Q: The target is small ribosomal subunit protein bS18 from Pseudomonadota: MARDMFKRRRYCRFSAEGIKQVDYKDVDLLKDFINENGKIIPARITGTKAKYQRQLTTAVKRARFLALLPYTDKH

The starting nanobody, numbered sequentially along its chain, is: QVQLVESGGGSAQPGGSLRLSCAVSGSIRKLLSVGWFRQAPGKQRELVARIIKSRDTTNYADSVKGRFTISRDNGWNTVYLQSNSLKPEDSAVYYCNVHSEGRYSYEVDEYWGQGTQVTVSS

A model of the two together, with the target as the first chain:
Amino acid sequence: MARDMFKRRRYCRFSAEGIKQVDYKDVDLLKDFINENGKIIPARITGTKAKYQRQLTTAVKRARFLALLPYTDKH
Amino acid sequence: QVQLVESGGGSAQPGGSLRLSCAVSGSIRKLLSVGWFRQAPGKQRELVARIIKSRDTTNYADSVKGRFTISRDNGWNTVYLQSNSLKPEDSAVYYCNVHSEGRYSYEVDEYWGQGTQVTVSS
Repeated sequence: MARDMFKRRRYCRFSAEGIKQVDYKDVDLLKDFINENGKIIPARITGTKAKYQRQLTTAVKRARFLALLPYTDKH
Repeated sequence: QVQLVESGGGSAQPGGSLRLSCAVSGSIRKLLSVGWFRQAPGKQRELVARIIKSRDTTNYADSVKGRFTISRDNGWNTVYLQSNSLKPEDSAVYYCNVHSEGRYSYEVDEYWGQGTQVTVSS
């Protein structure tokens, strides 16, 4: 009988998915890192490594500028 | 409840093969990766093989490249490790490992099986 072995840990999702470079065209992934106020969620909350956080910021700004990622309904 | 159940462990002679299976059941959020780790007595747990779902890519430890093959069924309900050309150094407890999204999509939940023993006689 198998036991449920669960450990929740804050883990850089970009590392977990083997992402080498954050792609501004991956809109669904980018949306996961934007809160309901339209702000990019800080790395201290998400566990994102610093290099990926910088790339994430650039990718989100680019996606919004190119209308690939909607700006929040509230702002 | 998410459950990971390993099977296929046991004894083998050097040069032999074992096929490990991990049945993944329960209410799991978006799957990110599946893999196998192993731990020999007195050593730290090490990655053996991993499949990253979003990129359909695999990673192997250097010590098992060319000998072990990780795979899964179409539904990601079962993960396999075909372990060929076994060596005494491969003796360890093998653990199934799954990463999924947590309550928030930026979180990663980590699940482990209870382990299955692989013993390769010297």

A: Every structure and effect on binding here is a model's prediction, presumably a reasonable guess, but never a measurement.

Q: What happens in the first round, with tyrosine 106 to histidine in the nanobody's CDR3?

A: It is predicted to bind worse. Tyr106 rests against the target's Phe33, Ile41, Ile45 and Thr46, whereas the variant has no reliable pose. A smaller, more polar ring probably suits this largely hydrophobic patch less well.

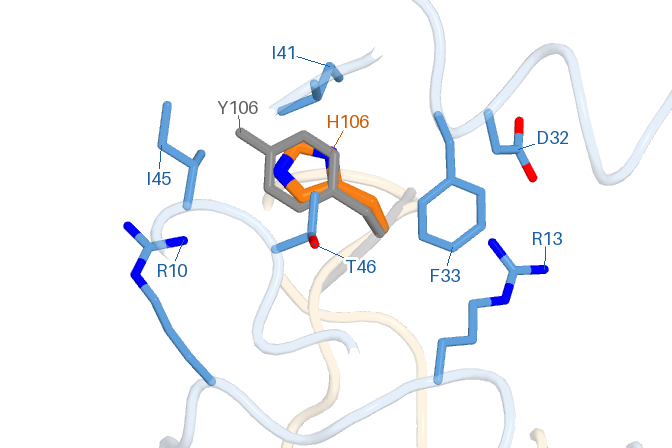
Tyrosine 106 to histidine near target Phe33, Ile41, Ile45 and Thr46, with the old side chain gray, the new one orange and target residues blue. Dashes in these pictures mark polar contacts in a single prediction; a bond that most other predictions lack is treated as absent in the text.

Q: And glycine 102 to histidine, also in CDR3?

A: It comes out far ahead in the prediction and becomes the incumbent. Glycine only grazes target Arg8, while histidine lies against Arg9. The pose shifts, pairing the backbone of binder Val108 with target Arg10 and easing a like-charge encounter between binder Lys30 and target Arg13. The gain may owe much to this rearrangement.

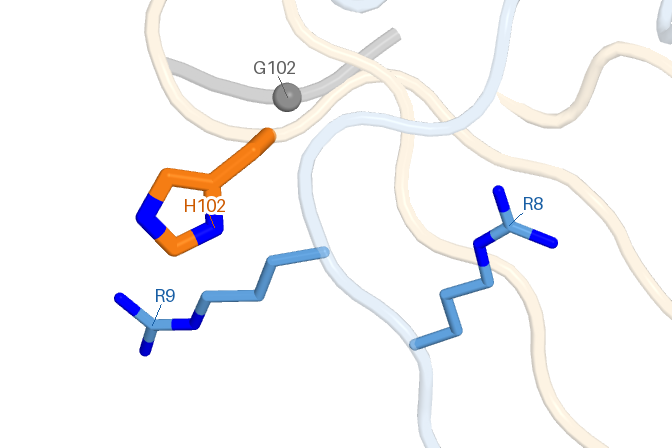
Glycine 102 to histidine beside target Arg8 and Arg9.

Q: What about arginine 55 to methionine and threonine 57 to serine in CDR2, with serine 105 to proline in CDR3?

A: The calculation favors them, and all three carry forward. Met55 trades arginine's salt bridges with target Glu17 and Asp26 for packing against Lys25 and Asp26. Position 57 has no stable contact either way. Pro105 loses a hydrogen bond to target Asp32 but keeps the backbone bond to Arg13, and may stiffen the loop. The pose moves again, bringing binder Lys30 into a salt bridge with Asp32. No single replacement can take the credit.

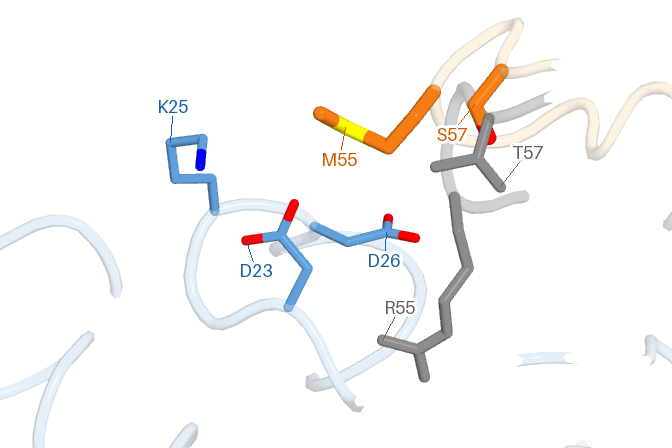
Arginine 55 to methionine and threonine 57 to serine near target Lys25 and Asp26, with the old binder laid onto the new pose.

Q: Next, arginine 103 to glycine, glutamate 107 to aspartate and valine 108 to leucine, all in CDR3?

A: These are predicted to diminish binding greatly. Position 103 stays without a steady partner, and Asp107 settles against target Arg8. Leu108 touches Tyr11, giving up valine's backbone bond to Arg10 and its packing on Arg10, Arg13 and Ala16. Binder Glu110 also loses its backbone bond to Arg8, suggesting that the loop slips out of alignment.

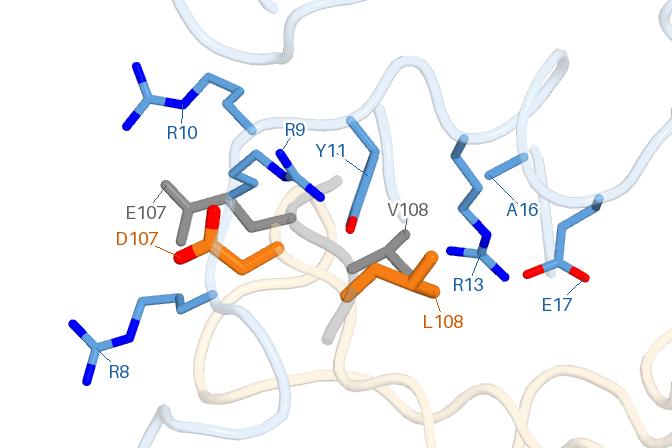
Valine 108 to leucine and glutamate 107 to aspartate near target Arg8, Arg10, Tyr11 and Arg13.

Q: How about leucine 32 to methionine in CDR1, isoleucine 52 to valine in CDR2 and tyrosine 106 to phenylalanine?

A: The variant is much less likely to bind, by the model. In the incumbent, Leu32 meets target Arg13, Ile52 meets Ile19, and Tyr106 covers the hydrophobic patch. The replacements look mild, yet no dependable pose emerges to show which matters.

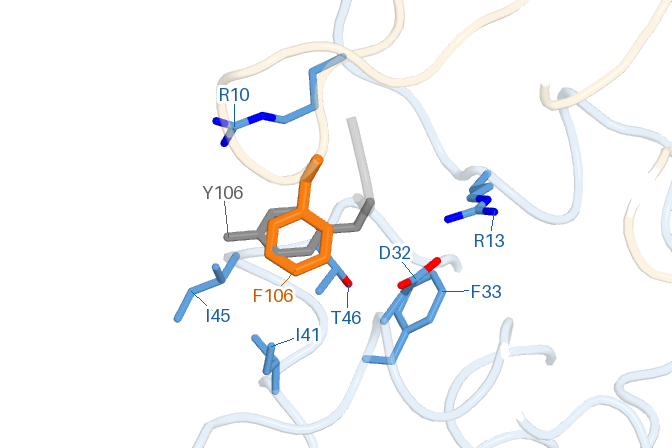
Tyrosine 106 to phenylalanine among target Phe33, Ile41, Ile45 and Thr46.

Q: And asparagine 59 to phenylalanine in CDR2, with histidine 99 to aspartate and tyrosine 111 to asparagine in CDR3?

A: They fall far behind in the prediction. Asn59 only skims target Gly18, but Tyr111 leans on Lys7 and His99 hydrogen-bonds to Glu17. Aspartate might repel that glutamate, though the variant's pose is too uncertain to tell.

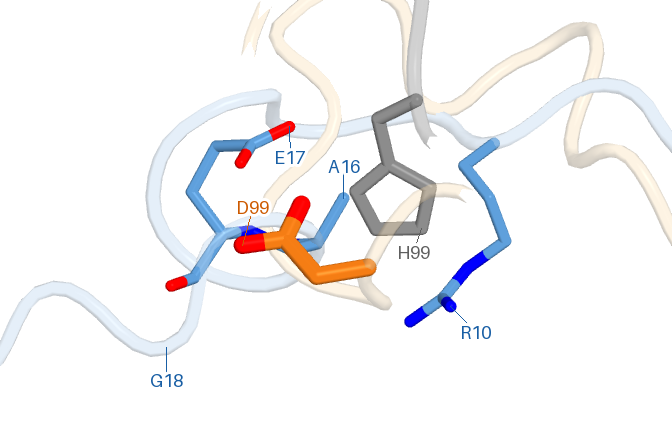
Histidine 99 to aspartate near target Ala16 and Glu17, with the variant laid onto the earlier design's pose.

Q: What of histidine 102 to glycine, tyrosine 106 to phenylalanine and valine 108 to glutamine?

A: The calculation strongly disfavors them. They alter the residues facing target Arg9, the hydrophobic patch and Arg10 all at once, and the model cannot place the nanobody with confidence. The blame cannot be apportioned.

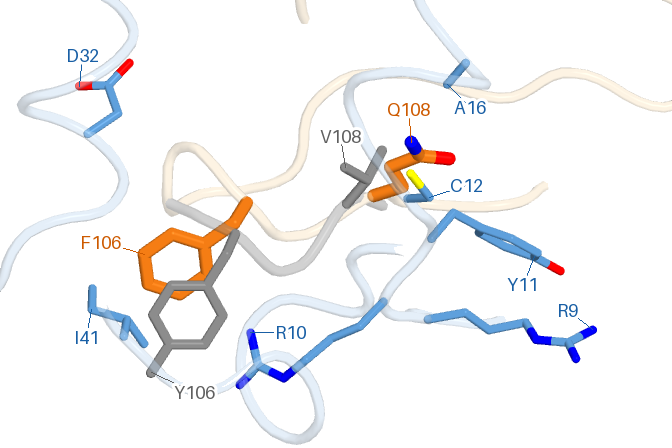
Tyrosine 106 to phenylalanine and valine 108 to glutamine near target Arg10, Ala16 and Ile41.

Q: What does glutamate 110 to aspartate do alone in CDR3?

A: It is predicted to bind far worse. Glu110 pairs its backbone with target Arg8 and forms salt bridges with Arg8 and Arg10, while the variant has no trustworthy pose. The charge is unchanged, so the likely problem is aspartate's shorter reach or its weaker preference for an extended strand.

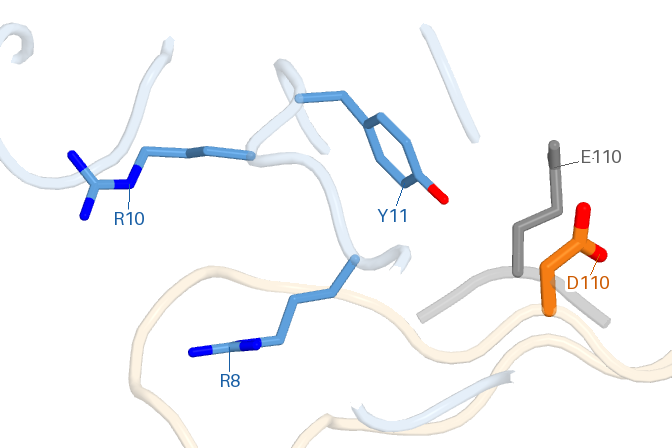
Glutamate 110 to aspartate beside target Arg8 and Arg10.

Q: And asparagine 59 to arginine, valine 108 to leucine and aspartate 109 to glutamine?

A: This round comes out far behind in the prediction. Arg59 still only brushes target Gly18. Leu108 again lacks the backbone bond to Arg10, this time touching Glu17. Gln109 rests on Phe6, without aspartate's salt bridge to Arg9. Either CDR3 replacement could weaken the hold on this basic stretch.

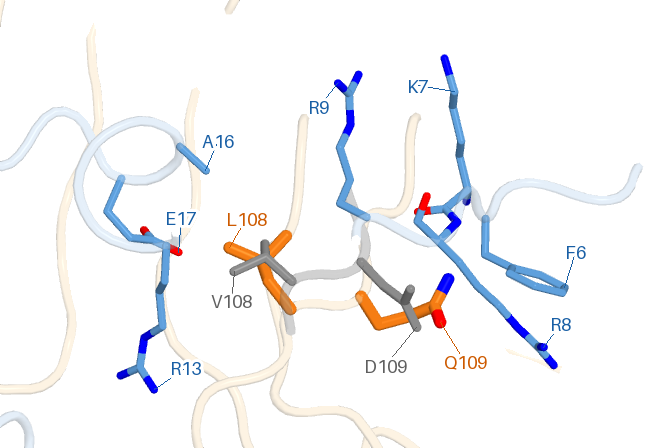
Valine 108 to leucine and aspartate 109 to glutamine near target Phe6, Arg9 and Glu17.

Q: What about leucine 32 to tyrosine, isoleucine 52 to serine and valine 108 to glutamine?

A: By the model, binding becomes much less likely. Three aliphatic side chains that lie against target Arg13, Ile19 and Ala16 turn more polar, and no clear pose remains. Lost hydrophobic packing is a plausible cause.

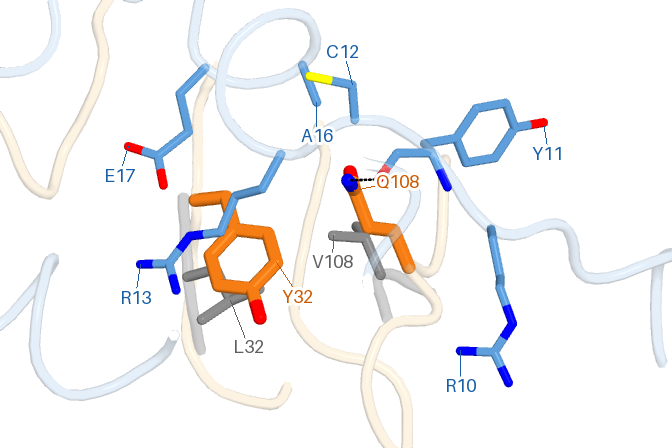
Valine 108 to glutamine and leucine 32 to tyrosine near target Arg10, Arg13 and Ala16.

Q: And isoleucine 52 to leucine by itself?

A: It comes out about level in the prediction, so the incumbent stays. Leucine keeps the contact with target Ile19 and also reaches Glu17. Binder Arg50 gains a salt bridge to Glu17 while Met55 leaves target Lys25, an apparently even exchange.

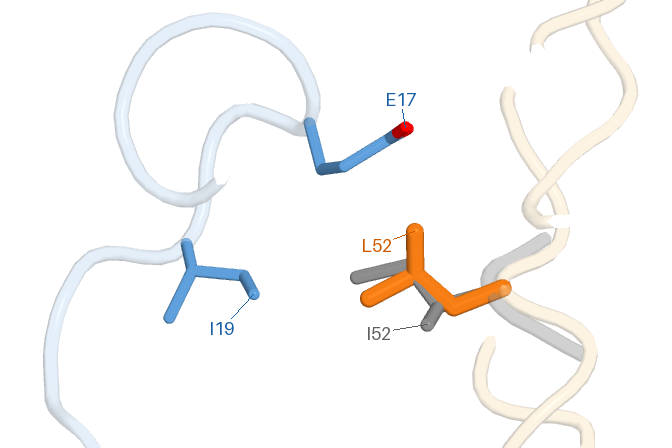
Isoleucine 52 to leucine beside target Glu17 and Ile19.

Q: How does histidine 99 to tyrosine fare?

A: It is strongly disfavored by the calculation. Histidine touches target Ala16 and Glu17 and hydrogen-bonds to the latter, whereas tyrosine engages only Ala16, bonding to its backbone. Binder Ser33 loses its own bond to Glu17, and Glu110 its salt bridge to target Arg8. The larger ring seems to disturb the polar network around Glu17.

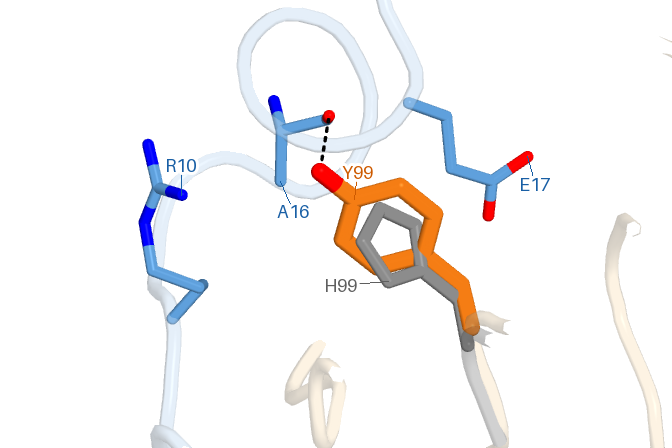
Histidine 99 to tyrosine near target Ala16 and Glu17.

Q: What about proline 105 to serine, valine 108 to phenylalanine and glutamate 110 to aspartate?

A: Predicted binding is far worse. Asp110 is already costly alone and could suffice to explain the lack of a settled pose. Phenylalanine may also crowd valine's place beside target Arg13 and Ala16, while serine simply restores the starting residue next to Asp32.

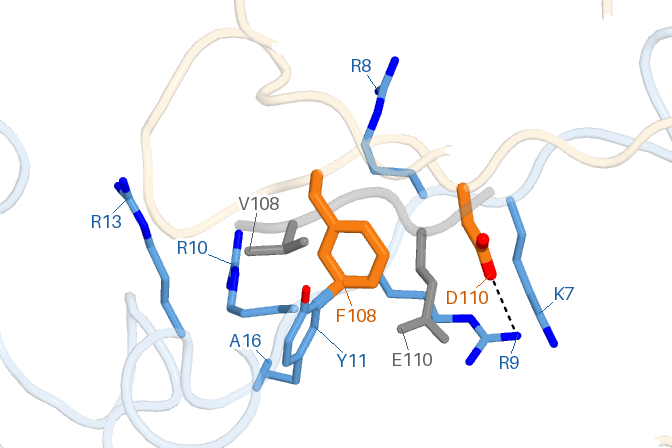
Valine 108 to phenylalanine and glutamate 110 to aspartate near target Arg8, Arg10, Arg13 and Ala16.

Q: And lysine 30 to arginine in CDR1, isoleucine 52 to leucine and histidine 102 to glycine?

A: Together they are predicted to boost binding, making a new incumbent. Arg30 keeps the salt bridge to target Asp32, despite nearing the like-charged Arg13. Leu52 touches Glu17 and Ile19, and binder Arg50 again pairs with Glu17. Gly102 gives up histidine's hydrogen bond to target Arg9, but binder Glu107 now lies against that arginine. Histidine, helpful earlier, is therefore dispensable here. Since Leu52 alone is neutral, the gain probably involves the other replacements.

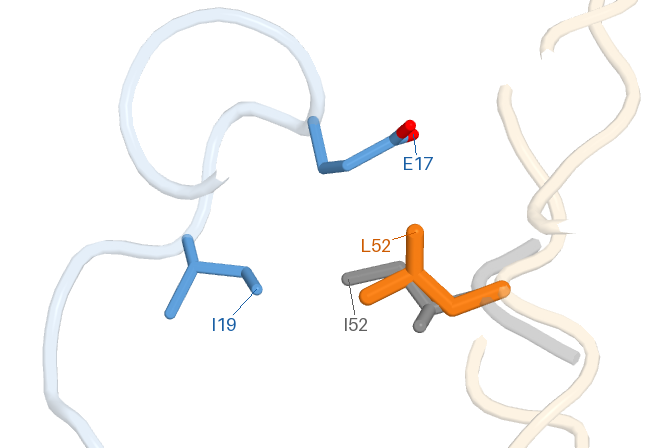
Isoleucine 52 to leucine next to target Glu17 and Ile19.

Q: What follows from asparagine 59 to serine, proline 105 to valine and glutamate 107 to arginine?

A: The variant lands far behind in the prediction. Ser59 loses a faint contact with target Gly18, and Val105 keeps proline's contacts. Arg107 abandons glutamate's salt bridge with Arg9 and bonds to the backbone of Ile45 and Thr46, while binder Asp109 loses its bridge to Arg9 too. Charge reversal beside a basic strand is the likeliest cause, though it is not isolated.

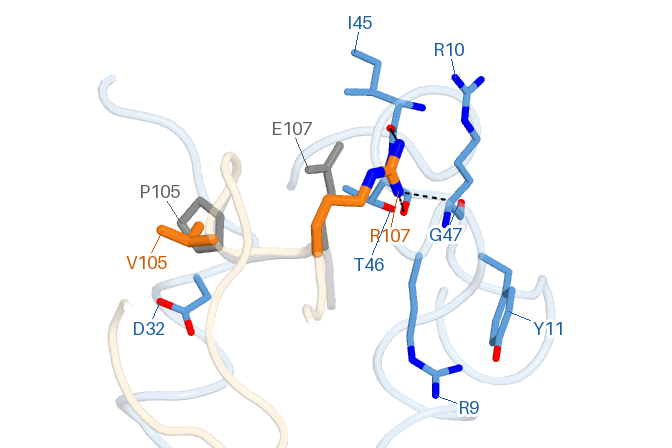
Glutamate 107 to arginine and proline 105 to valine near target Arg9, Asp32, Ile45 and Thr46.

Q: And valine 108 to lysine?

A: It is predicted to diminish binding sharply. Lysine pairs its backbone with target Arg9 instead of Arg10, placing like charges together and leaving valine's spot by Arg13 and Ala16. The pose shifts, and binder Arg30, Leu32 and Ser33 lose contacts with target Asp32, Arg13 and Glu17. A compact, nonpolar side chain here appears to keep the strands aligned.

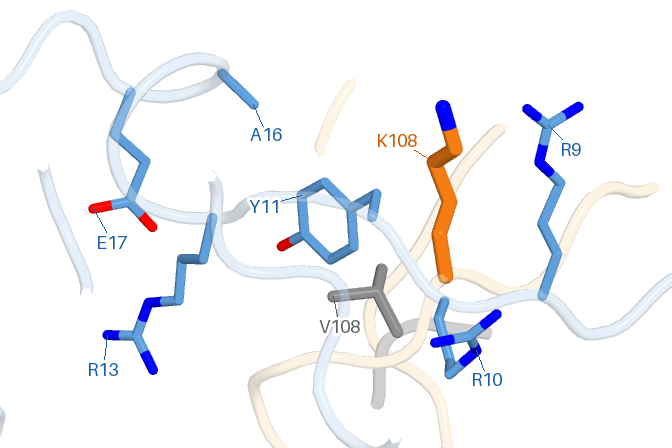
Valine 108 to lysine near target Arg9, Arg10, Arg13 and Ala16.

Q: Which design is best overall?

A: The incumbent carrying Arg30, Leu52, Met55, Ser57 and Pro105, with Gly102 restored, is predicted to bind far better than the start: QVQLVESGGGSAQPGGSLRLSCAVSGSIRRLLSVGWFRQAPGKQRELVARILKSMDSTNYADSVKGRFTISRDNGWNTVYLQSNSLKPEDSAVYYCNVHSEGRYPYEVDEYWGQGTQVTVSS

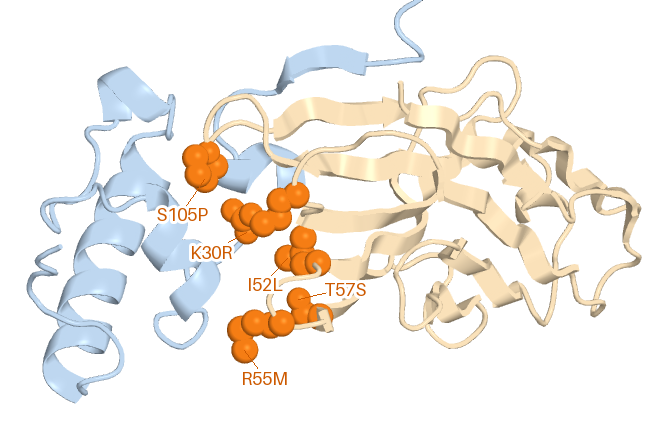
The final complex, with the target pale blue, the binder pale orange and side chains that differ from the start as orange spheres.

Q: What does this target want from a binder?

A: The predictions favor an acidic CDR3 running along the target's basic strand. Binder Val108, Glu110 and framework Trp112 pair their backbones with target Arg10, Arg8 and Phe6, while Glu107, Asp109 and Glu110 meet the charges of Lys7, Arg9 and Arg10. Tyr106 supplies a large aromatic ring for the patch around target Phe33, Ile41 and Ile45.

The target's acidic residues are served by complementary partners: binder Ser33, Arg50 and His99 for Glu17, and Arg30 for Asp32. Leucine or isoleucine at binder position 52 covers target Ile19.

The calculations argue most directly against histidine at 106, tyrosine at 99, lysine at 108 and aspartate at 110. From combined replacements, they also suggest avoiding other larger residues at 108 and the loss of negative charge at 107 or 109.